Target, the DNA mismatch repair protein MutT from Actinomycetes: MQAAGCVLWRRSPVDGGLEVCLVHRPKYDDWSHPKGKLKHGEEPTAGALREVAEETGYRAVLGPELSSVSYYAGGRPKRVRYWAAEAGPGGFAPNDEVDRILWLPPVAARARLTQVRDRDLVDELTAD

Starting design, a 64-residue minibinder: MTSAEREVAELFRLIYRAYPGASPEQLVAIMAKIFRESGDPEIYEVFLKFADDDEFIEEVLREA

Here is the predicted structure of the unmutated complex.
Amino acid sequence: MQAAGCVLWRRSPVDGGLEVCLVHRPKYDDWSHPKGKLKHGEEPTAGALREVAEETGYRAVLGPELSSVSYYAGGRPKRVRYWAAEAGPGGFAPNDEVDRILWLPPVAARARLTQVRDRDLVDELTAD
Amino acid sequence: MTSAEREVAELFRLIYRAYPGASPEQLVAIMAKIFRESGDPEIYEVFLKFADDDEFIEEVLREA
């Protein structure tokens, strides 16, 4: 199964510091980066931006590709490709998949993320 | 404490650690922004009640 997502970031409107957008999925009770399954024939970069918009309400500008994340779900291998993405205009409204978001500085985002593999992606964003 | 109050307190501690030089007023402003954008107006209202509660803020920071 192929999926795509983003480490969605911005400069804080308050202090100019780096912030990362985390999404909460009530089905799994987890915090993660916005991501989702690719549609049949969909380009991964288009899928990544689509999932960001659907889950967070933000448009974004795609940056460099980051490490992909692989794991098993339902006994099958799943791979998620990730890009860094700078948030543009938008605003969040709760939806069936995501009920809350948090815009957090990297240290707090890392601590809040449920999975170690997702935390490592924050480190890649900040490593420059 | 209610579950919403626990979540507010836990996030306060994370932000306190992320901004070790920030004043209490600066931390409250950062927290207000986070909850205002979260899509959860109930937790934002819970946060606002405790943002004016010096005893609550003091206890949360003492435990951080």
């Amino acid at each position: 199964m192929q999926a795509a997502g983003c480490v969605l970031w911005r400069r804080s409107p308050v202090d100019g510091g780096l912030e990362v957008c985390l999404v909460h999925r009530p089905k799994y009770d987890d915090w993660s980066h916005p991501k989702g399954k690719l549609k049949h024939g969909e380009e991964p970069t288009a899928g990544a931006l689509r999932e960001v918009a659907e889950e967070t309400g933000y448009r974004a500008v795609l940056g460099p590709e980051l490490s992909s994340v692989s794991y098993y779900a339902g006994g099958r291998p799943k791979r998620v490709r990730y890009w860094a993405a700078e948030a543009g205009p938008g605003g969040f409204a709760p939806n069936d998949e995501v009920d809350r978001i948090l815009w957090l500085p990297p240290v707090a985002a890392r601590a809040r993320l449920t999975q170690v593999r997702d935390r490592d992606l924050v480190d890649e964003l900040t490593a420059d | 404490m209610t579950s919403a109050e626990r979540e507010v307190a836990e996030l306060f501690r994370l932000i306190y650690r992320a901004y070790p030089g920030a004043s209490p007023e600066q931390l409250v402003a950062i927290m207000a922004k986070i909850f205002r954008e979260s899509g959860d107006p109930e937790i934002y209202e819970v946060f606002l009640k405790f943002a004016d509660d010096d005893e609550f803020i003091e206890e949360v920071l003492r435990e951080a």

The site includes a target strand running from Asp99 to Leu104, then Pro105 and a helix bearing Val107, Ala108, Ala111 and Arg112. Target Arg10, Glu19 and the loop from Pro13 to Asp15 lie alongside. The binder meets this surface mainly with its first two helices and the loops that follow them. All structures and binding effects described here come from computational prediction, not from measurement.

## Mutant 1

Relative to the starting design, changing leucine 11 to valine gives a better predicted binder. Either side chain, on binder helix 1, only grazes target Leu102 and Leu104. However, binder Glu7 gains packing against target Arg100, and binder Leu14 against target Ala108 and Arg112, so the smaller residue may let the helix settle more closely. This mutant becomes the parent sequence, the best design so far and the basis for further substitutions.

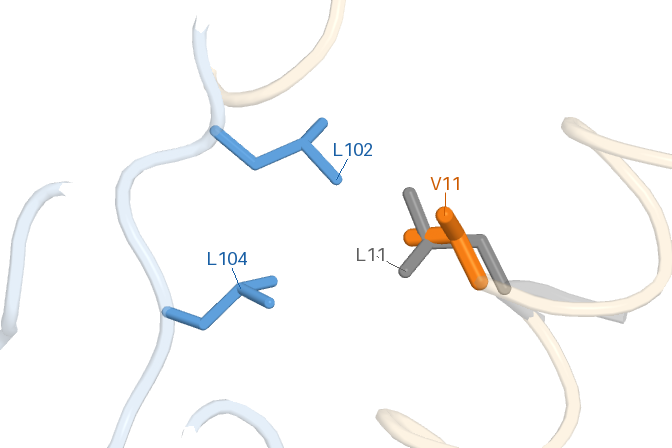
Leucine 11 to valine beside target Leu102 and Leu104, with the old side chain gray, the new one orange and target residues blue. Here and below, any dashes link polar atoms that lie close in one sampled model; the text goes by what most predictions agree on, which may be fewer bonds.

## Mutant 2

With tyrosine 19 changed to arginine, interaction with the target is predicted to be strongly disfavored. This loop residue still rests on target Pro105 and adds a salt bridge to target Asp15. Elsewhere, binder Ile34 and Asp40 lose their packing against target Leu104 and Arg100, respectively, which may outweigh the new ion pair.

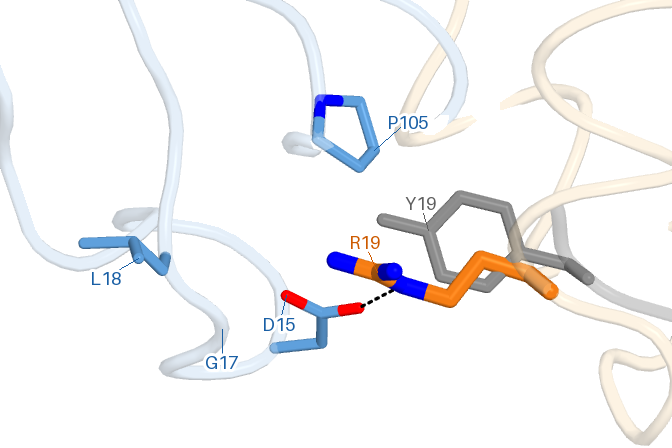
Tyrosine 19 to arginine, with target Asp15, Gly17, Leu18 and Pro105.

## Mutant 3

Taken on its own, tyrosine 19 to asparagine appears to disfavor modeled binding. The short amide finds no stable partner, whereas the aromatic ring lies against target Pro105. Loss of that packing is the likely cost.

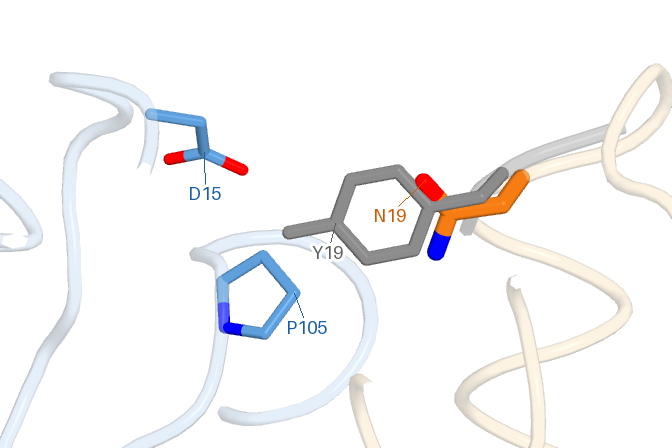
Tyrosine 19 to asparagine, with target Asp15 and Pro105.

## Mutant 4

Relative to the parent sequence, combining glutamate 10 to lysine, isoleucine 15 to valine, phenylalanine 35 to tyrosine and glutamate 37 to lysine gives a far poorer predicted binder. No reliable bound arrangement emerges. In the parent, binder Glu10 and Glu37 pair with target Arg112 and Arg10, so charge repulsion is plausible, although no single substitution can be blamed.

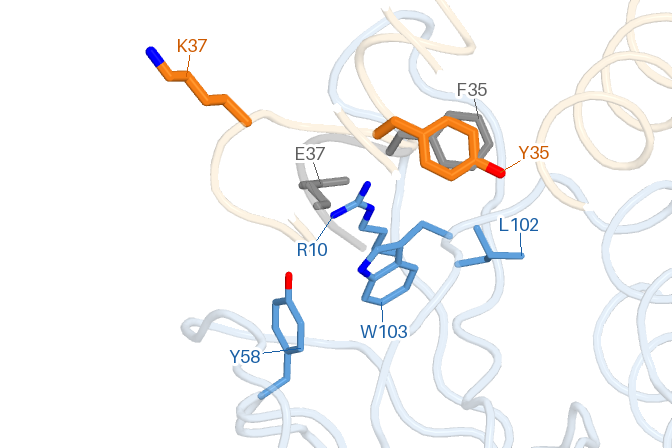
Glutamate 37 to lysine and phenylalanine 35 to tyrosine, overlaid on the parent pose with target Arg10, Tyr58, Leu102 and Trp103.

## Mutant 5

Under the combination of glutamate 7 to alanine, leucine 14 to tyrosine, isoleucine 15 to tryptophan and aspartate 40 to glutamate, interaction is expected to be strongly disfavored. The binder cannot be placed with confidence. Alanine cannot keep the salt bridges to target Arg100 and Arg112, and the new rings may crowd target Pro105 and Ala108, but these effects are not separated.

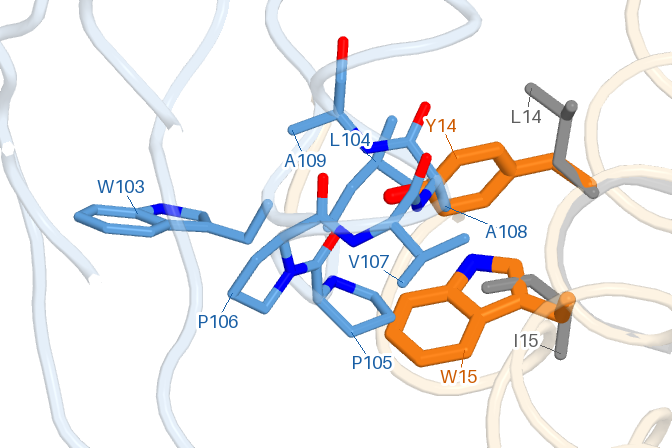
Leucine 14 to tyrosine and isoleucine 15 to tryptophan, overlaid on the parent pose with target Trp103 through Ala109.

## Mutant 6

Taken together, valine 11 to leucine, isoleucine 15 to valine, tyrosine 19 to arginine and isoleucine 43 to leucine appear to disfavor computed binding. Binder Arg19 pairs with target Asp15 and Glu19, while binder Lys33 loses its bridge to that glutamate. Binder Val15 retains contact with target Pro105, and binder Leu43 only brushes target Arg100. Undoing the valine 11 substitution and replacing the tyrosine may both contribute.

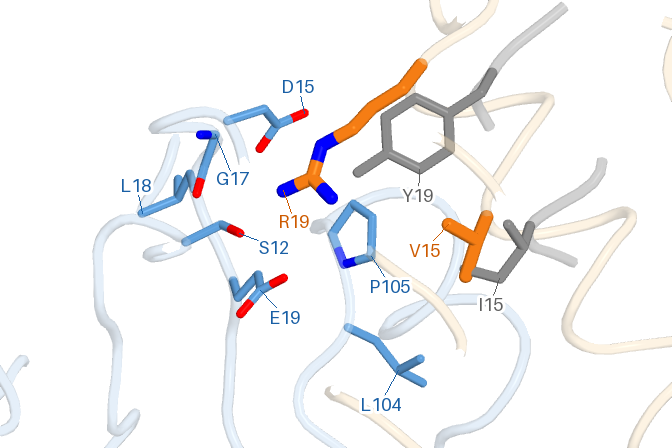
Tyrosine 19 to arginine and isoleucine 15 to valine, with target Asp15, Gly17, Glu19 and Pro105.

## Mutant 7

Compared with the parent sequence, glutamate 10 to aspartate yields a roughly equivalent predicted binder. The shorter acid on helix 1 keeps the salt bridge to target Arg112, suggesting that charge matters more than reach here. The substitution is not carried forward.

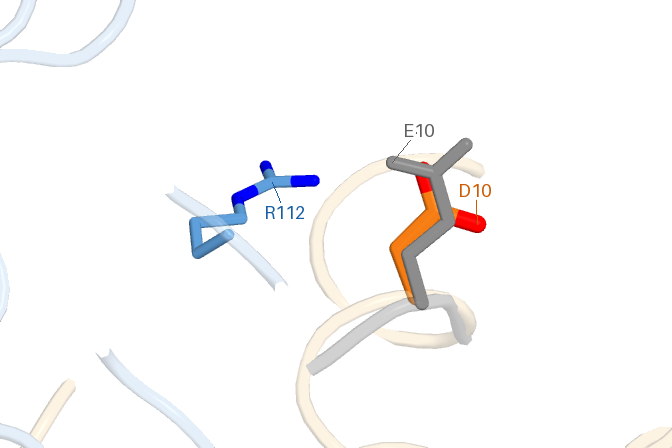
Glutamate 10 to aspartate, with target Arg112.

## Mutant 8

With glycine 39 changed to leucine, interaction is predicted to be strongly disfavored, and no dependable pose results. The glycine sits in the loop after helix 2, skimming target Phe92, Pro94 and Asp99. There may be no room for leucine, or the loop may need the backbone freedom of glycine.

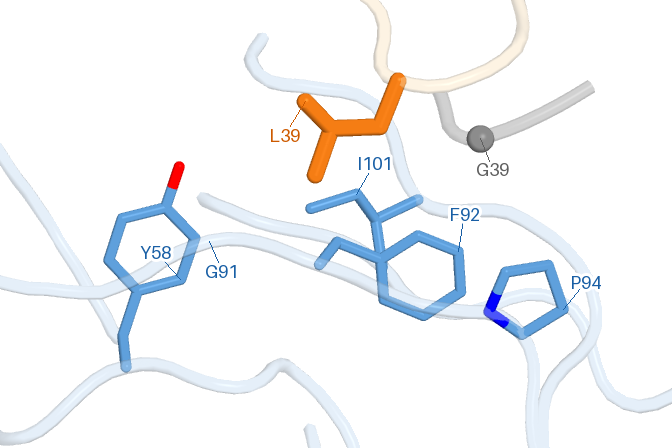
Glycine 39 to leucine, with target Tyr58, Phe92, Pro94 and Ile101.

## Mutant 9

As a group, alanine 4 to asparagine, tyrosine 19 to arginine, glycine 21 to aspartate and lysine 33 to histidine appear to disfavor modeled binding. Binder positions 4 and 21 make no lasting contact before or after. Binder Arg19 trades packing on target Pro105 for a bridge to Asp15, while binder His33 stays against target Pro13 and Val14 but lacks the bridge to Glu19. Either loss could contribute.

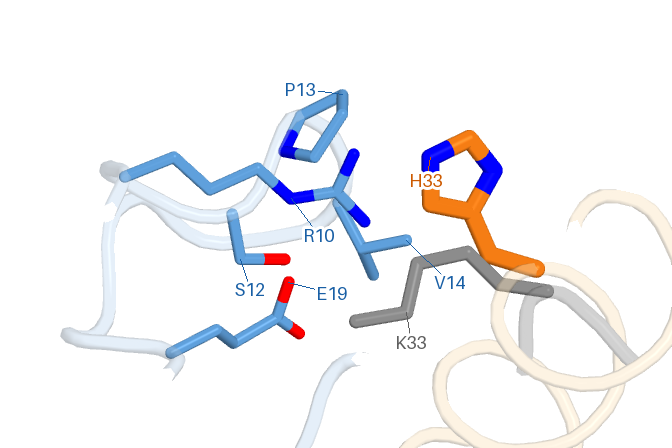
Lysine 33 to histidine, with target Arg10, Pro13, Val14 and Glu19.

## Mutant 10

Relative to the parent sequence, glutamate 7 to lysine makes a far poorer predicted binder, with no well-defined docking position. The glutamate on helix 1 bridges target Arg100 and Arg112. A lysine there would probably be repelled by both.

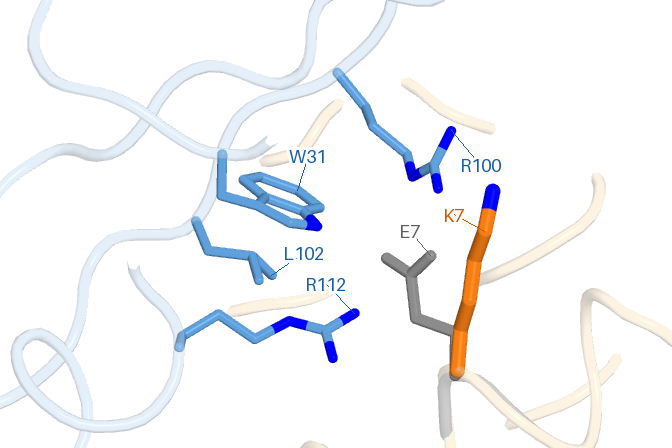
Glutamate 7 to lysine, overlaid on the parent pose with target Trp31, Arg100, Leu102 and Arg112.

## Mutant 11

In the glutamate 37 to leucine mutant, interaction is expected to be strongly disfavored, and the binder's placement becomes uncertain. The glutamate on helix 2 pairs with target Arg10 and lies against target Trp103. Leucine offers the arginine no polar partner, which may explain the loss.

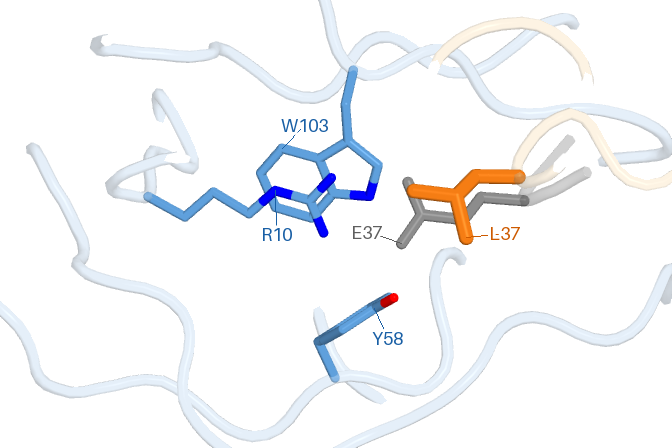
Glutamate 37 to leucine, with target Arg10, Tyr58 and Trp103.

## Mutant 12

On its own, glutamate 7 to glutamine appears to disfavor computed binding strongly. A hydrogen bond to target Arg100 replaces the salt bridges to Arg100 and Arg112, and binder Ile34 loses its packing against target Leu104. Because glutamine is similar in size, the result points to a need for negative charge.

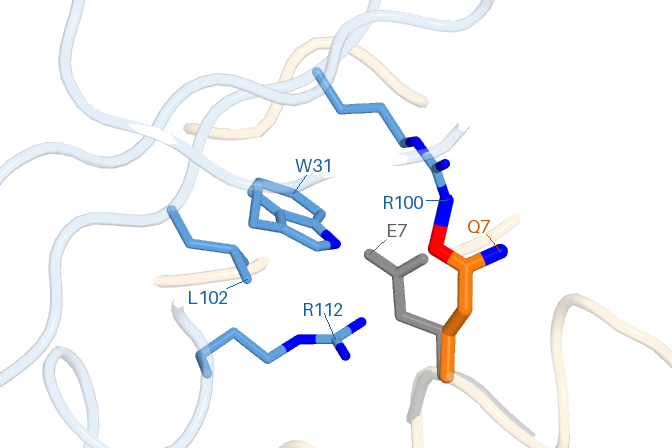
Glutamate 7 to glutamine, with target Trp31, Arg100, Leu102 and Arg112.

## Mutant 13

Against the parent sequence, leucine 14 to glutamate, alanine 32 to asparagine, phenylalanine 35 to leucine and valine 46 to alanine together make a far poorer predicted binder. Binder Glu14 bridges to target Arg112, but binder Glu7 and Asp40 lose their hold on target Arg100. The other substituted positions have little or no target contact and might instead disturb the binder's own fold. The individual effects are unresolved.

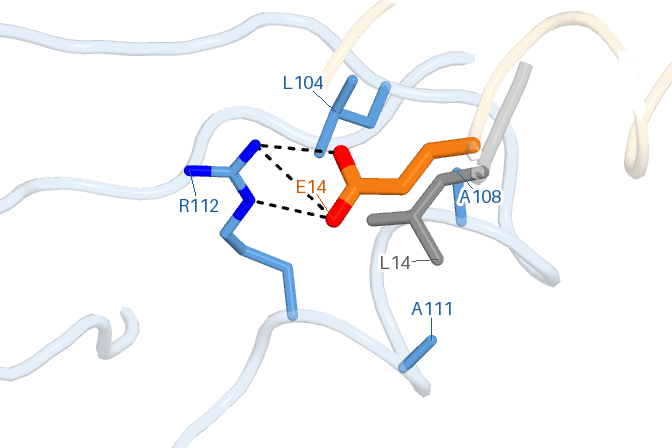
Leucine 14 to glutamate, with target Leu104, Ala108, Ala111 and Arg112.

## Mutant 14

Under the combination of leucine 14 to glutamate, lysine 33 to serine, isoleucine 34 to threonine and isoleucine 43 to leucine, interaction is predicted to be favored. Binder Glu14 lies against target Ala108 and Ala111 and forms a salt bridge with Arg112, where leucine offered only packing. Binder Glu7 gives up its own bridge to that arginine.

On helix 2, binder Ser33 forfeits the bridge to target Glu19 but removes a positive charge near target Arg10. Binder Thr34 exchanges packing on target Leu104 for Leu102 and hydrogen bonds to the backbone of target Trp103. Binder Leu43 has less contact with target Arg100 than isoleucine does. Better polar complementarity may explain the gain, though no substitution is isolated. All four enter the new parent sequence.

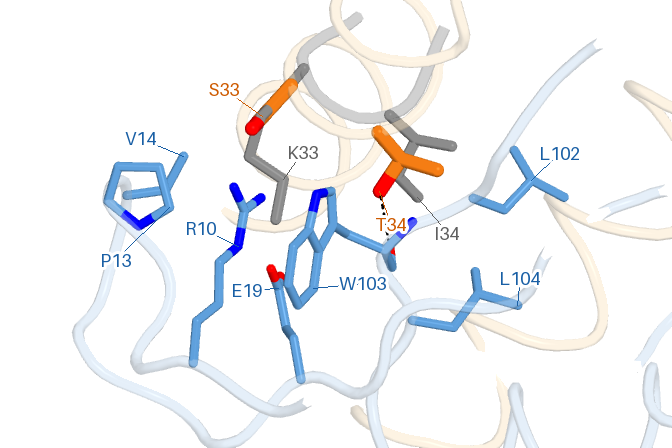
Lysine 33 to serine and isoleucine 34 to threonine, with target Arg10, Glu19, Leu102, Trp103 and Leu104.

## Mutant 15

Taken alone, glutamate 37 to glutamine appears about neutral for predicted binding. A hydrogen bond to target Arg10 replaces the salt bridge, and packing on target Trp103 is lost. Given the leucine result in the earlier parent, this position seems to need polarity more than charge. The parent keeps glutamate.

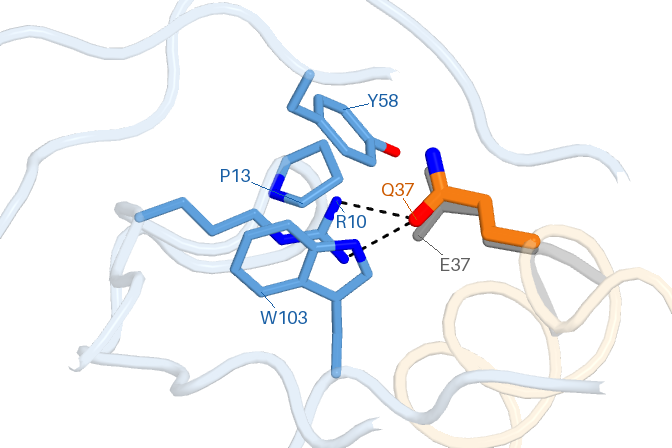
Glutamate 37 to glutamine, with target Arg10, Pro13, Tyr58 and Trp103.

## Mutant 16

Relative to the parent sequence, isoleucine 30 to leucine gives an essentially equivalent modeled binder. Both isomers reach target Val14 from helix 2, and added contacts, such as binder Ala29 against the same valine, bring no clear benefit. Isoleucine is retained.

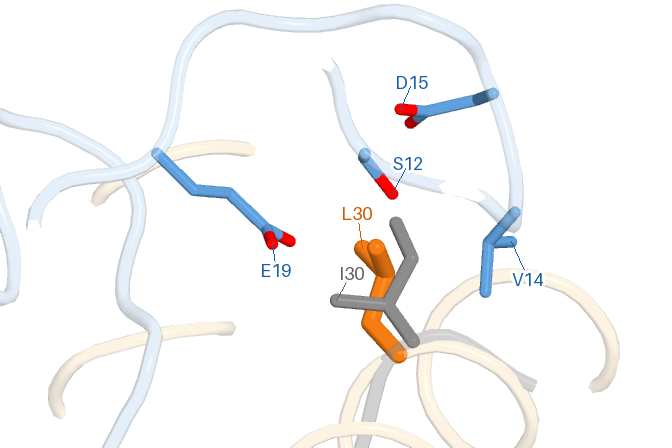
Isoleucine 30 to leucine, with target Ser12, Val14, Asp15 and Glu19.

## Mutant 17

With glutamine 26 changed to glutamate, interaction is expected to be largely unaffected. Neither residue at this helix 2 position engages the target steadily, which probably explains why the added charge is tolerated. The parent sequence is unchanged.

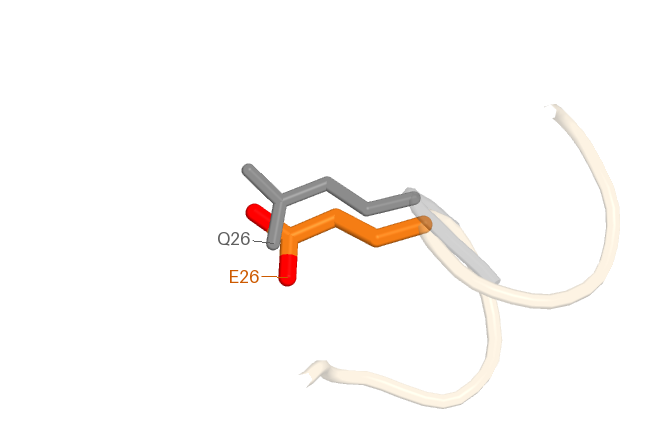
Glutamine 26 to glutamate, with no target residue near enough to be drawn.

## Mutant 18

By itself, glutamate 14 to lysine appears to disfavor predicted binding strongly, leaving no trustworthy pose. The glutamate fits against target Ala108 and Ala111 and pairs with Arg112. Since earlier designs dock with a neutral leucine here, repulsion from the arginine is a likelier cause than loss of the bridge alone.

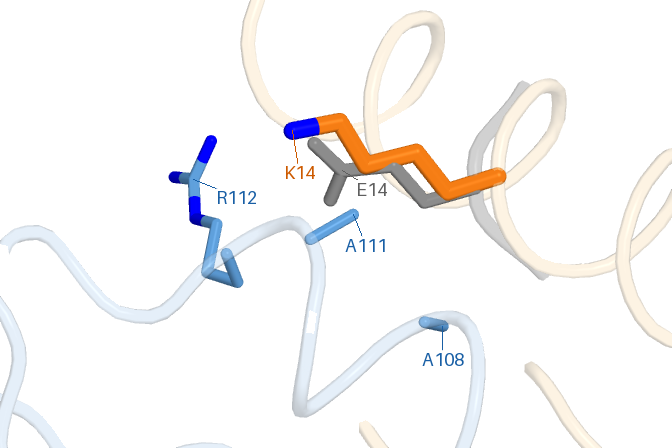
Glutamate 14 to lysine, with target Ala108, Ala111 and Arg112.

## Mutant 19

Compared with the parent sequence, glutamate 10 to tryptophan makes a far poorer computed binder. The indole lies against target Ala111 and Arg112, but the bridges from binder positions 10 and 14 to that arginine both disappear. The new packing and a restored bridge from binder Glu7 apparently do not compensate.

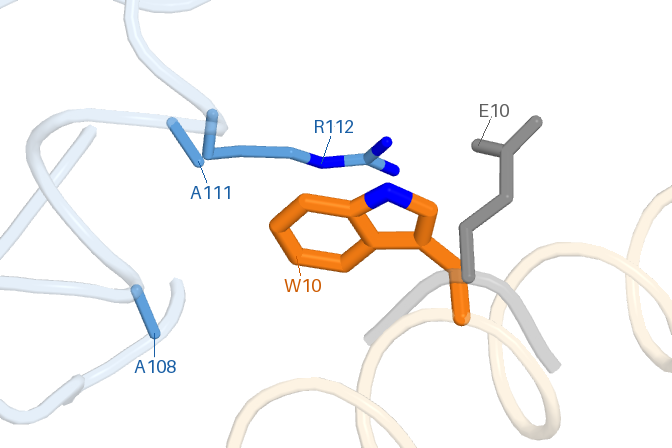
Glutamate 10 to tryptophan, with target Ala108, Ala111 and Arg112.

## The resulting design

The best design overall is mutant 14: MTSAEREVAEVFREIYRAYPGASPEQLVAIMASTFRESGDPELYEVFLKFADDDEFIEEVLREA

It carries leucine 11 to valine, leucine 14 to glutamate, lysine 33 to serine, isoleucine 34 to threonine and isoleucine 43 to leucine. It is predicted to bind far better than the starting design, and its interface is modeled with confidence.

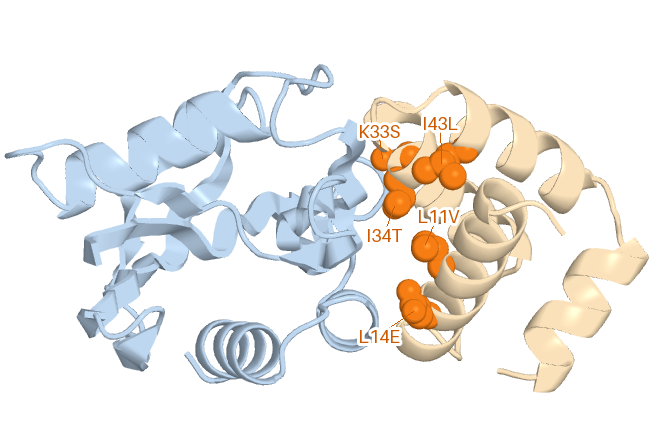
The whole final complex, with the target pale blue, the binder pale orange and side chains that differ from the start as orange spheres.

The predictions favor an acidic face on binder helix 1, with Glu7 meeting target Arg100, and binder Glu10 and Glu14 meeting target Arg112. Position 7 appears to need its charge, and position 10 accepts either acid. Glutamate at 14 occurs in both a better and a poorer combination, so it does not ensure a gain. On helix 2, position 37 favors glutamate or glutamine as a polar partner for target Arg10.

Around these pairs, the predictions favor moderate nonpolar packing: valine at binder position 11, binder Ile15 on target Leu104, binder Ala18 and Tyr19 on target Pro105, and isoleucine or leucine at position 30 on target Val14. Binder Thr34 and Phe35 cover target Leu102, while binder Thr34 and the Ser38 backbone hydrogen bond to the target backbone at Trp103 and Ile101, respectively. Small polar residues at 33 and 34 are supported only as part of a combination.

The substitutions to avoid, by these predictions, are lysines facing the target's arginines, hydrophobic replacements for the acids at binder positions 10 and 37, a bulky residue at binder Gly39, and arginine or asparagine in place of binder Tyr19.